Designing an antibody Fv against a DUF3489 domain-containing protein

The target was a DUF3489 domain-containing protein from Rhodobacterales: MPRKTSTIQTDSDTKPKLSKLGLVRDMLASGTGATLSQLCEATGWQSHSVRAAISNLRKTGCVIERGKAGDGTSLYRITSAPAPAPEGR

The starting Fv, with its heavy (H:) and light (L:) chains each numbered sequentially: VH: QVQLVQSGAEVKKPGSSVKVSCKASGYTFGNYLIHWVRQAPGQGLEWMGIIYPKSGLTYYNQRFKGRVTITADESTSTAYMELSSLRSEDTAVYYCARLSLKSGEGAYWGQGTLVTVSS VL: DIVMTQTPLSLSVTPGQPASISCRSSQSLDRPYFEILLHWYLQKPGQSPQLLIYKVSNRASGVPDRFSGSGSGTDFTLKISRVEAEDVGVYYCMQDTEFPATFGQGTKLEIK

The two are predicted to dock like this:
């Protein structure tokens, strides 16, 4: 949230980003994170595509930790994210 | 086997709200998005939104934003869609669906719930 | 929003003859390094929709091989090589590339 509020008045500045990459980011930012399998099921993407999405998020400055879920599969979680980019893209 | 069972048909007055339930079985409920899709009589399919039940994360179609609330209860494996400020054009069959299509076995639809809005 | 446009909206076919349904998107569904999330559903009279084809060309479990899908970019096609009586219903394409997911208007297939 700690971005400047000088543009609060416009609809484009308040609209959430609605993309599959955004879905991955939001799932990873949610409390428990998400496994690779959960991300594949949510996006419809195969595992290599989801891994590419995670790589893209890291390139934007997200710190994404990888651990183990209770079934032994990889669990991903965002632990730090950069300041949000200007809305409207 | 995956199954989505919805609550029964409802008749509502304009201005009221409706809440449709969707009970899932045969899979780990929290691992898959639940989609809500509606179909007005004789019309096509219209996507309303999704929920990720594990976290409660929701995305809504903007044409319903402000009137649609989607929730989920992992403990009962049940998703809910509430549509408020009902109008006659909201008369439709409302479906919940698991539309994750990673494999051809991942698309499951509830039986549909008819909501009729009439004065 | 990505608008999905189907043609024709209605199709009357003699049993045993082929049928073809076109679906066009208002913008390319191609995304670099990602699968094309274009799907086809059949809604038989009085039933919920059922998956026929996912990710352009993959038949869902139990779908006969007379159904096939193809396409890329903005242009997609569902083909039925030999229409049978059980194929009656409304066919929908759907994109799941961006939110909101959107459906075509539907193509009603009838037996002549």

All structures and binding effects described here were predicted by computation, and none was measured.

Trial 1. Mutating H:Glu105 to Asn in CDR-H3 gave a higher predicted affinity, and the variant became the baseline. Neither side chain held a steady contact with the target. Elsewhere, H:Lys102 gained a salt bridge to target Glu41, L:Glu35 settled against target Trp45, and L:Leu37 met target Lys20. Removing a nearby negative charge may have freed H:Lys102 to pair with the target.

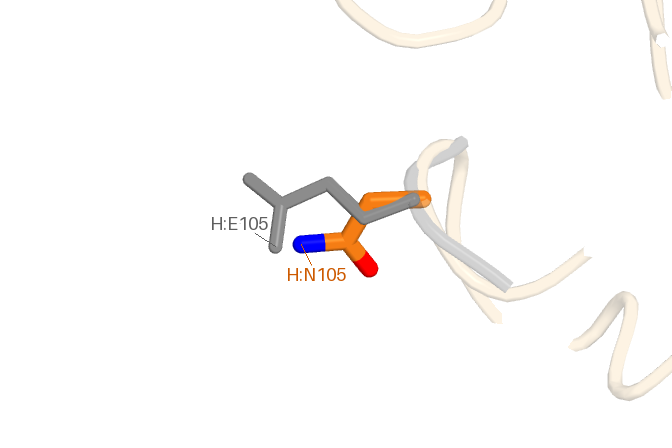
H:Glu105 to Asn, with the old side chain in gray and the new in orange; target residues, blue in other close-ups, are too distant to appear. Only one of the repeated predictions is pictured each time, with dashes for its possible hydrogen bonds; a bond that most other predictions lack is treated as absent in the text.

Trial 2. With L:Glu35 to Val in CDR-L1, predicted affinity was much lower than the baseline's. The glutamate had rested against target Trp45 and Gln46 and hydrogen-bonded to the Gln46 backbone and Ser49. Valine only grazed target Gly44 and Gln46, and L:Leu37 slipped from target Lys20 and Trp45 to Gly44. A short, nonpolar side chain cannot accept hydrogen bonds, which probably explained the loss. The mutation was dropped.

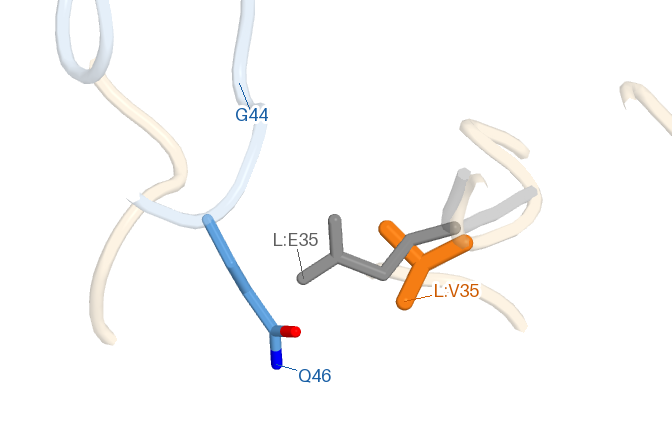
L:Glu35 to Val beside target Gly44 and Gln46, with the old binder laid onto the new pose.

Trial 3. Changing L:Lys55 to Asn in CDR-L2 lowered predicted affinity, so lysine stayed. It had donated a hydrogen bond to the backbone of Gly44, in a target loop that asparagine scarcely reached. H:Ser100 and H:Lys102 also lost contacts with target Glu41. Asparagine can donate hydrogen bonds too, but it was probably too short to span this gap.

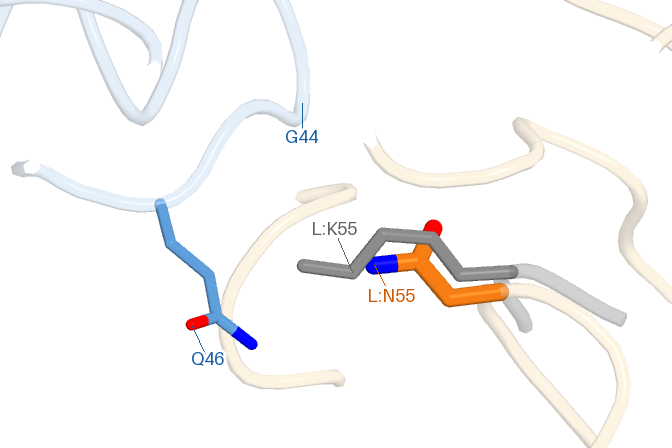
L:Lys55 to Asn, with target Gly44 and Gln46.

Trial 4. L:Leu37 to Ile in CDR-L1 was paired with L:Asp96 to Ile in CDR-L3. Predicted affinity was much lower, and neither was kept. At L:37, packing moved from target Lys20 and Trp45 to Gly44. At L:96, the backbone hydrogen bond to target Lys20 survived, but the salt bridge disappeared. Leaving that lysine without its counter-charge was a plausible cost, although the two mutations were not tested separately.

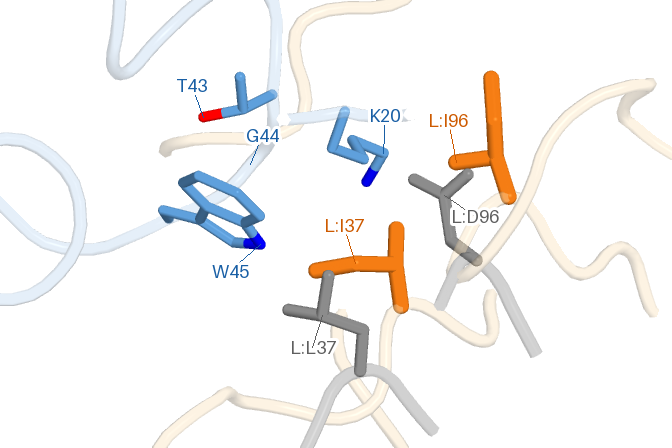
L:Leu37 to Ile and L:Asp96 to Ile, with target Lys20, Thr43, Gly44 and Trp45.

Trial 5. Together, L:Glu35 to Asp and L:Leu37 to Met left predicted affinity about the same, and the baseline stood. Aspartate hydrogen-bonded to target Gln46 but lacked glutamate's bond to Ser49, while methionine traded target Lys20 and Trp45 for Gly44. An acid that still reached Gln46 seemed sufficient. Methionine's contacts matched those of L:Ile37 in trial 4, which pointed to L:Asp96 as the more serious loss there, without proving it.

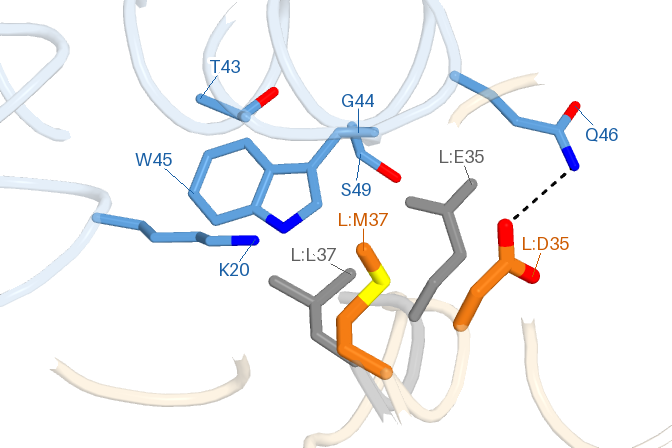
L:Glu35 to Asp and L:Leu37 to Met, with target residues including Lys20, Gly44, Trp45, Gln46 and Ser49.

Trial 6. Combining H:Leu33 to Asn in CDR-H1 with H:Tyr52 to Gly in CDR-H2 made predicted affinity much lower, and the pair was discarded. Leucine had covered target Ala42, while tyrosine had lain against target Met27 and hydrogen-bonded to Gln38. The variant could not be placed reliably on the target, so its contacts were unknown. Both mutations removed nonpolar surface facing the target's helices, and either could have been responsible.

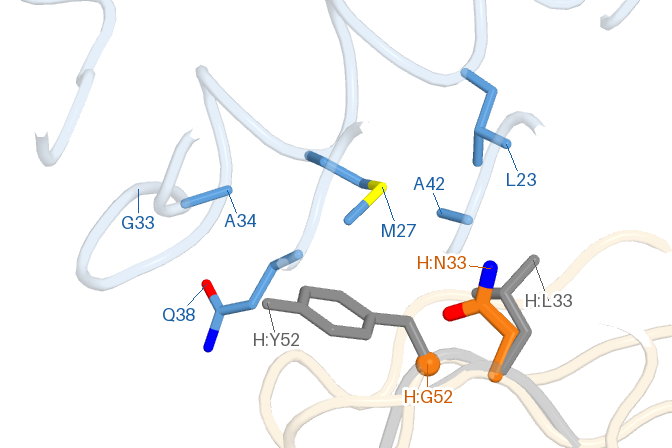
H:Leu33 to Asn and H:Tyr52 to Gly, laid onto the earlier pose near target Leu23, Met27, Gln38 and Ala42.

Trial 7. H:Ser100 to Pro in CDR-H3 had a lower predicted affinity and was not adopted. Serine had both touched and hydrogen-bonded to target Glu41, whereas proline made no lasting target contact. The salt bridge from H:Lys102 to the same glutamate also went. Proline has no hydrogen-bond donor and restricts the backbone, so it may have both removed a partner for Glu41 and reshaped the loop.

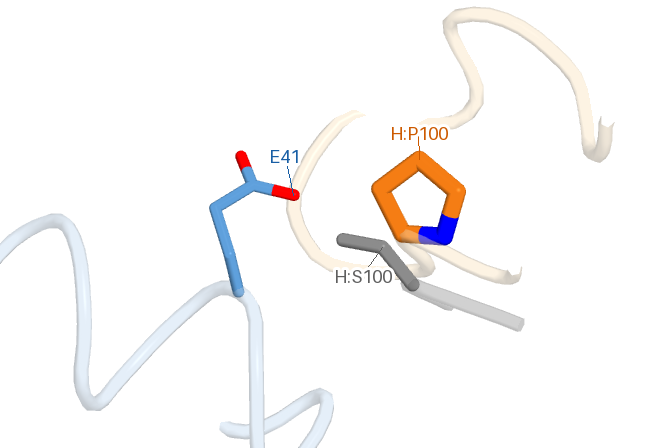
H:Ser100 to Pro, with target Glu41.

Trial 8. After H:Leu99 to Arg, also in CDR-H3, predicted affinity was lower, and leucine was retained. Leucine had only brushed target Glu41. Arginine pressed against target Glu41 and Gly44 and bonded to the Glu41 backbone, and its neighbors H:Arg98 and H:Leu101 also engaged Glu41. However, it brought a positive charge close to target Lys20, while H:Asn31 and H:Tyr52 lost their hydrogen bonds to target Gln38. Repulsion and these losses apparently outweighed the new contacts.

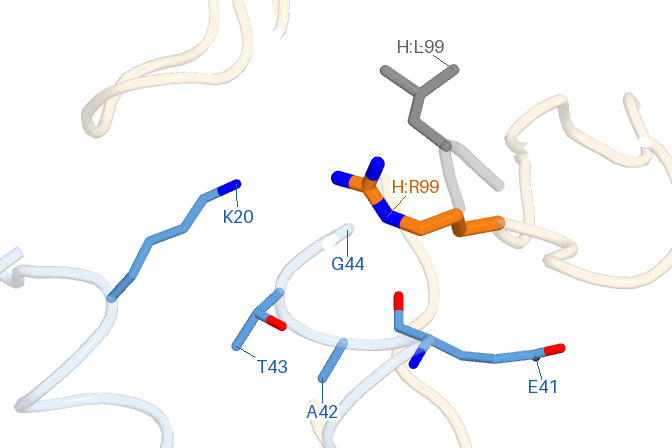
H:Leu99 to Arg among target Lys20, Glu41, Ala42, Thr43 and Gly44.

Trial 9. The charge reversal L:Glu35 to Arg gave a much lower predicted affinity and was set aside. Glutamate had engaged target Trp45, Gln46 and Ser49, but no dependable arrangement of the complex emerged with arginine. Alongside the valine and aspartate variants, this suggested that the site needed a hydrogen-bond acceptor, a role that arginine's bulky, positive side chain cannot fill.

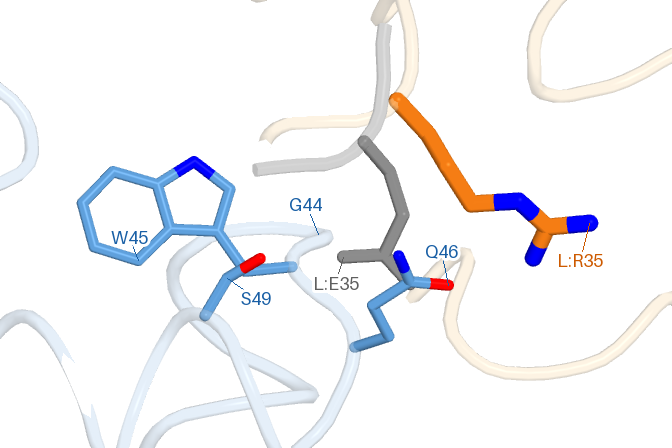
L:Glu35 to Arg, with target Gly44, Trp45, Gln46 and Ser49.

Trial 10. Mutating H:Ser100 to Asn left predicted affinity much lower, so serine remained. Asparagine still lay against target Glu41 but made no hydrogen bond to it, and H:Lys102 lost both its packing and its salt bridge there. As with proline, serine's bond to Glu41 was gone. Polarity alone seemed insufficient, and the small size and geometry of the hydroxyl probably mattered.

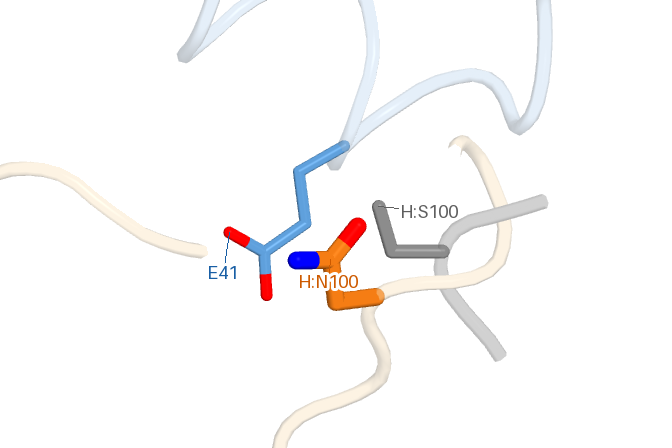
H:Ser100 to Asn beside target Glu41.

Trial 11. For H:Leu33 to Phe in CDR-H1, predicted affinity was much lower, and the baseline was unchanged. The ring kept leucine's contact with target Ala42 and also reached Leu23 and Met27. Meanwhile, H:Tyr52 lost its hydrogen bond to target Gln38, and H:Tyr59 lost its bond to the target Gly22 backbone. The larger side chain may have crowded the site and displaced its neighbors, so that more contact meant a poorer fit.

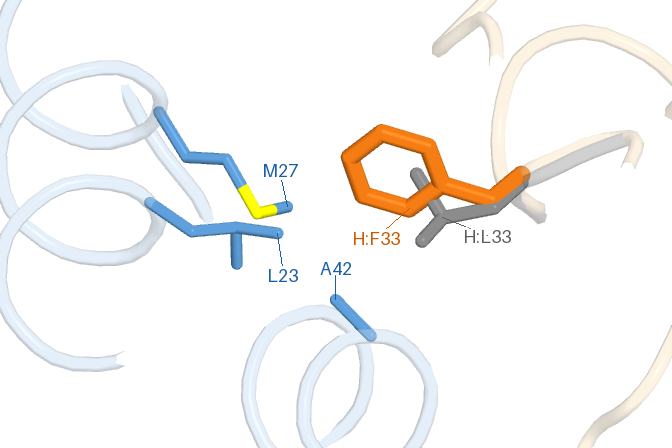
H:Leu33 to Phe near target Leu23, Met27 and Ala42, with the old binder laid onto the new pose.

Trial 12. H:Asn31 to Leu in CDR-H1 lowered predicted affinity and was dropped. Both side chains lay against target Gln38, but only asparagine hydrogen-bonded to it. In the light chain, L:Glu35 also lost contacts with target Trp45 and Ser49. Leucine is similar in size to asparagine, so the likely fault was the missing amide opposite a polar glutamine.

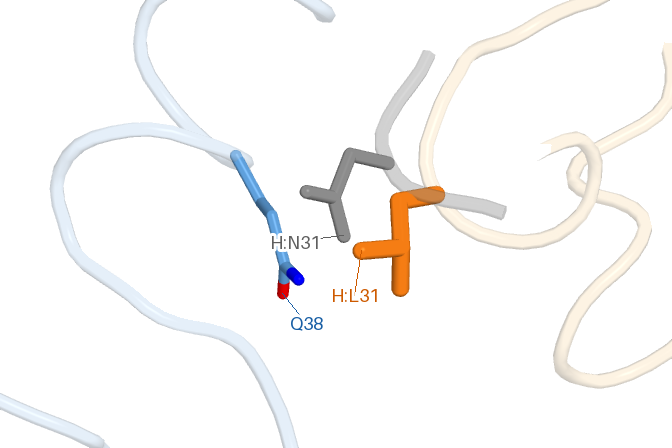
H:Asn31 to Leu, with target Gln38.

Trial 13. With L:Asp30 to Leu in CDR-L1, predicted affinity was higher, and the mutation joined H:Asn105 in the baseline. Neither aspartate nor leucine consistently touched the target, so the contacts did not explain the gain. An indirect effect on the loop's shape or charge was possible.

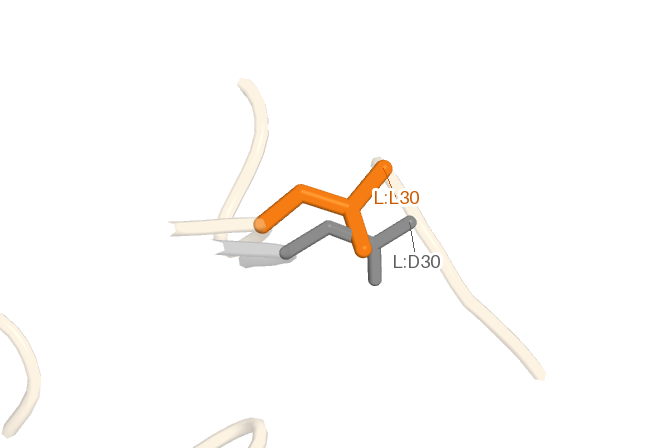
L:Asp30 to Leu, with no target residue near enough to be drawn.

Trial 14. H:Asn31 to Asp in CDR-H1 came with L:Phe99 to Arg in CDR-L3. Predicted affinity was much lower than the new baseline's, and both were rejected. Asparagine had bonded to target Gln38. Phenylalanine had nestled among target Leu18, Ser19, Lys20 and Leu23, with a backbone-to-backbone hydrogen bond to Leu18. The variant's position on the target was uncertain. Arginine would be expected to suit a patch of leucines and lysine poorly, but its effect could not be separated from the aspartate's.

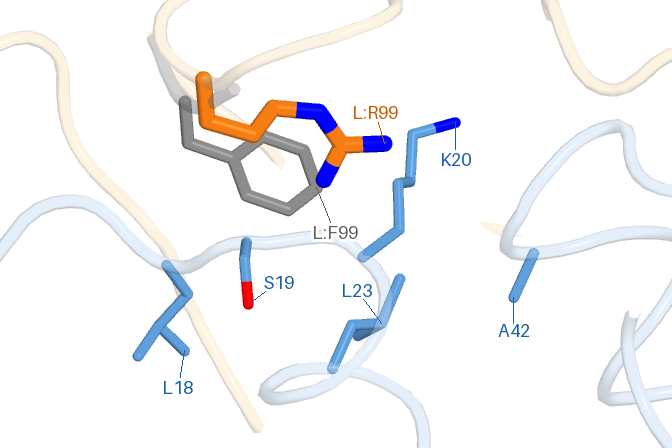
L:Phe99 to Arg, with target Leu18, Ser19, Lys20, Leu23 and Ala42.

Trial 15. Changing H:Lys102 to His in CDR-H3 left predicted affinity essentially unchanged, and lysine was kept. Histidine preserved the packing against target Cys40, Glu41 and Gly44 but formed no salt bridge to Glu41. Covering this surface therefore seemed to matter more than the charge, a reason not to attribute the outcomes of trials 1, 3, 7 and 10 to that salt bridge alone.

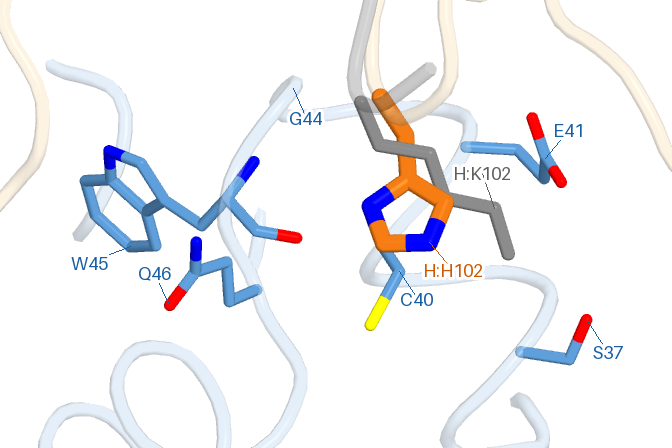
H:Lys102 to His, with target residues including Cys40, Glu41 and Gly44.

Trial 16. L:Phe34 to Leu in CDR-L1 gave about the same predicted affinity and was not carried forward. Phenylalanine had touched target Trp45, Ser49, Ala52 and Ala53, and leucine retained only Trp45 and Ser49. The alanine contacts appeared dispensable, and a smaller hydrophobic side chain seemed to serve as well as the ring.

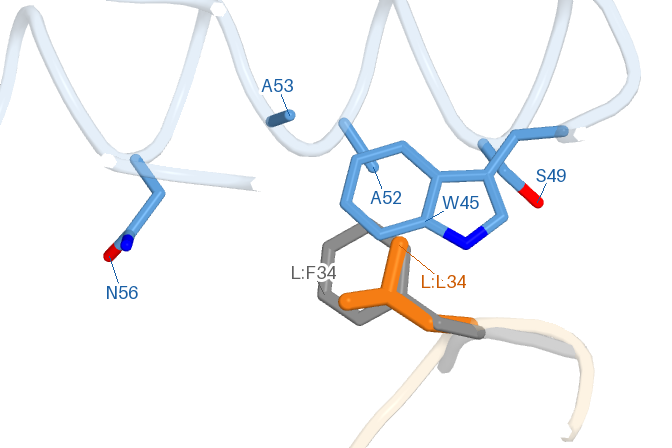
L:Phe34 to Leu, with target Trp45, Ser49, Ala52, Ala53 and Asn56.

Trial 17. Pairing H:Tyr52 to Phe in CDR-H2 with H:Leu101 to Phe in CDR-H3 produced a higher predicted affinity, and both entered the baseline. Lacking the hydroxyl, H:Phe52 rested against target Gln38 instead of hydrogen-bonding to it, and it stayed on Met27. H:Phe101, like the leucine, only skimmed target Gly44. Hydrogen bonds formed from H:Ser55 to target Ser30 and from the L:Tyr33 backbone to target Ser49, while H:Tyr59 let go of target Gly22 and Leu23. CDR-H2 may have settled more favorably, but neither mutation could be credited alone.

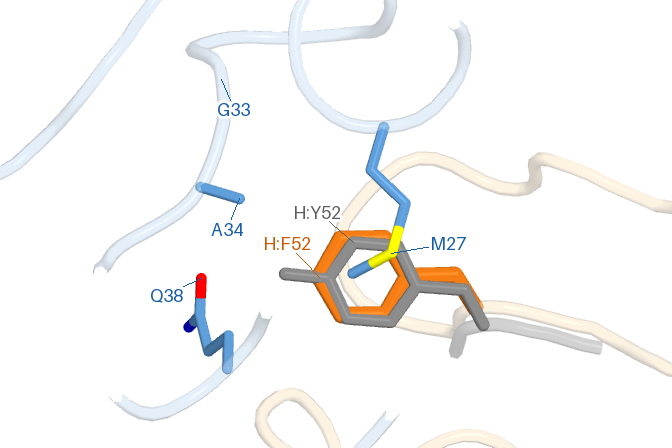
H:Tyr52 to Phe, with target Met27, Gly33, Ala34 and Gln38.

The best design carried H:Tyr52 to Phe, H:Leu101 to Phe, H:Glu105 to Asn and L:Asp30 to Leu. Its predicted affinity was much higher than that of the starting Fv, and its interface was modelled with confidence.

The final sequences: VH: QVQLVQSGAEVKKPGSSVKVSCKASGYTFGNYLIHWVRQAPGQGLEWMGIIFPKSGLTYYNQRFKGRVTITADESTSTAYMELSSLRSEDTAVYYCARLSFKSGNGAYWGQGTLVTVSS VL: DIVMTQTPLSLSVTPGQPASISCRSSQSLLRPYFEILLHWYLQKPGQSPQLLIYKVSNRASGVPDRFSGSGSGTDFTLKISRVEAEDVGVYYCMQDTEFPATFGQGTKLEIK

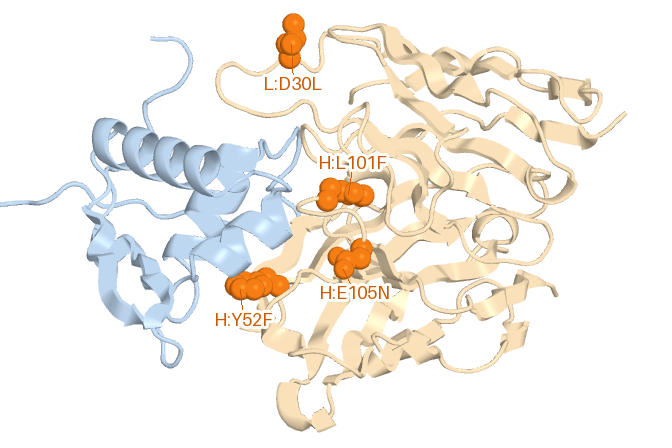
The final complex, with the target in pale blue, the binder in pale orange and the side chains that differ from the start as orange spheres.

Against this target, the predictions favored closely matched polar partners. Along the helix bearing target Gln38 and Glu41, these were an amide at H:31 and a small hydroxyl at H:100. At the target loop from Gly44 to Gln46, they were a long hydrogen-bond donor at L:55 and an acid at L:35. An acid at L:96, opposite target Lys20, was probably important too, though the evidence came from paired mutations.

For packing, the predictions favored a leucine-sized side chain at H:33 against target Ala42. Paired mutations also supported aromatic rings at H:52, against target Met27, and at L:99, against target Leu18 and Leu23. There was more freedom at L:34, where Phe or Leu served, and at H:102, where Lys or His did. Away from direct contact, replacing the acids at H:105 and L:30 with neutral residues raised predicted affinity.

The changes the predictions disfavored were stripping the polar partners of their hydrogen bonds, enlarging H:33, placing Pro or Asn at H:100 and, most likely, bringing positive charge near target Lys20.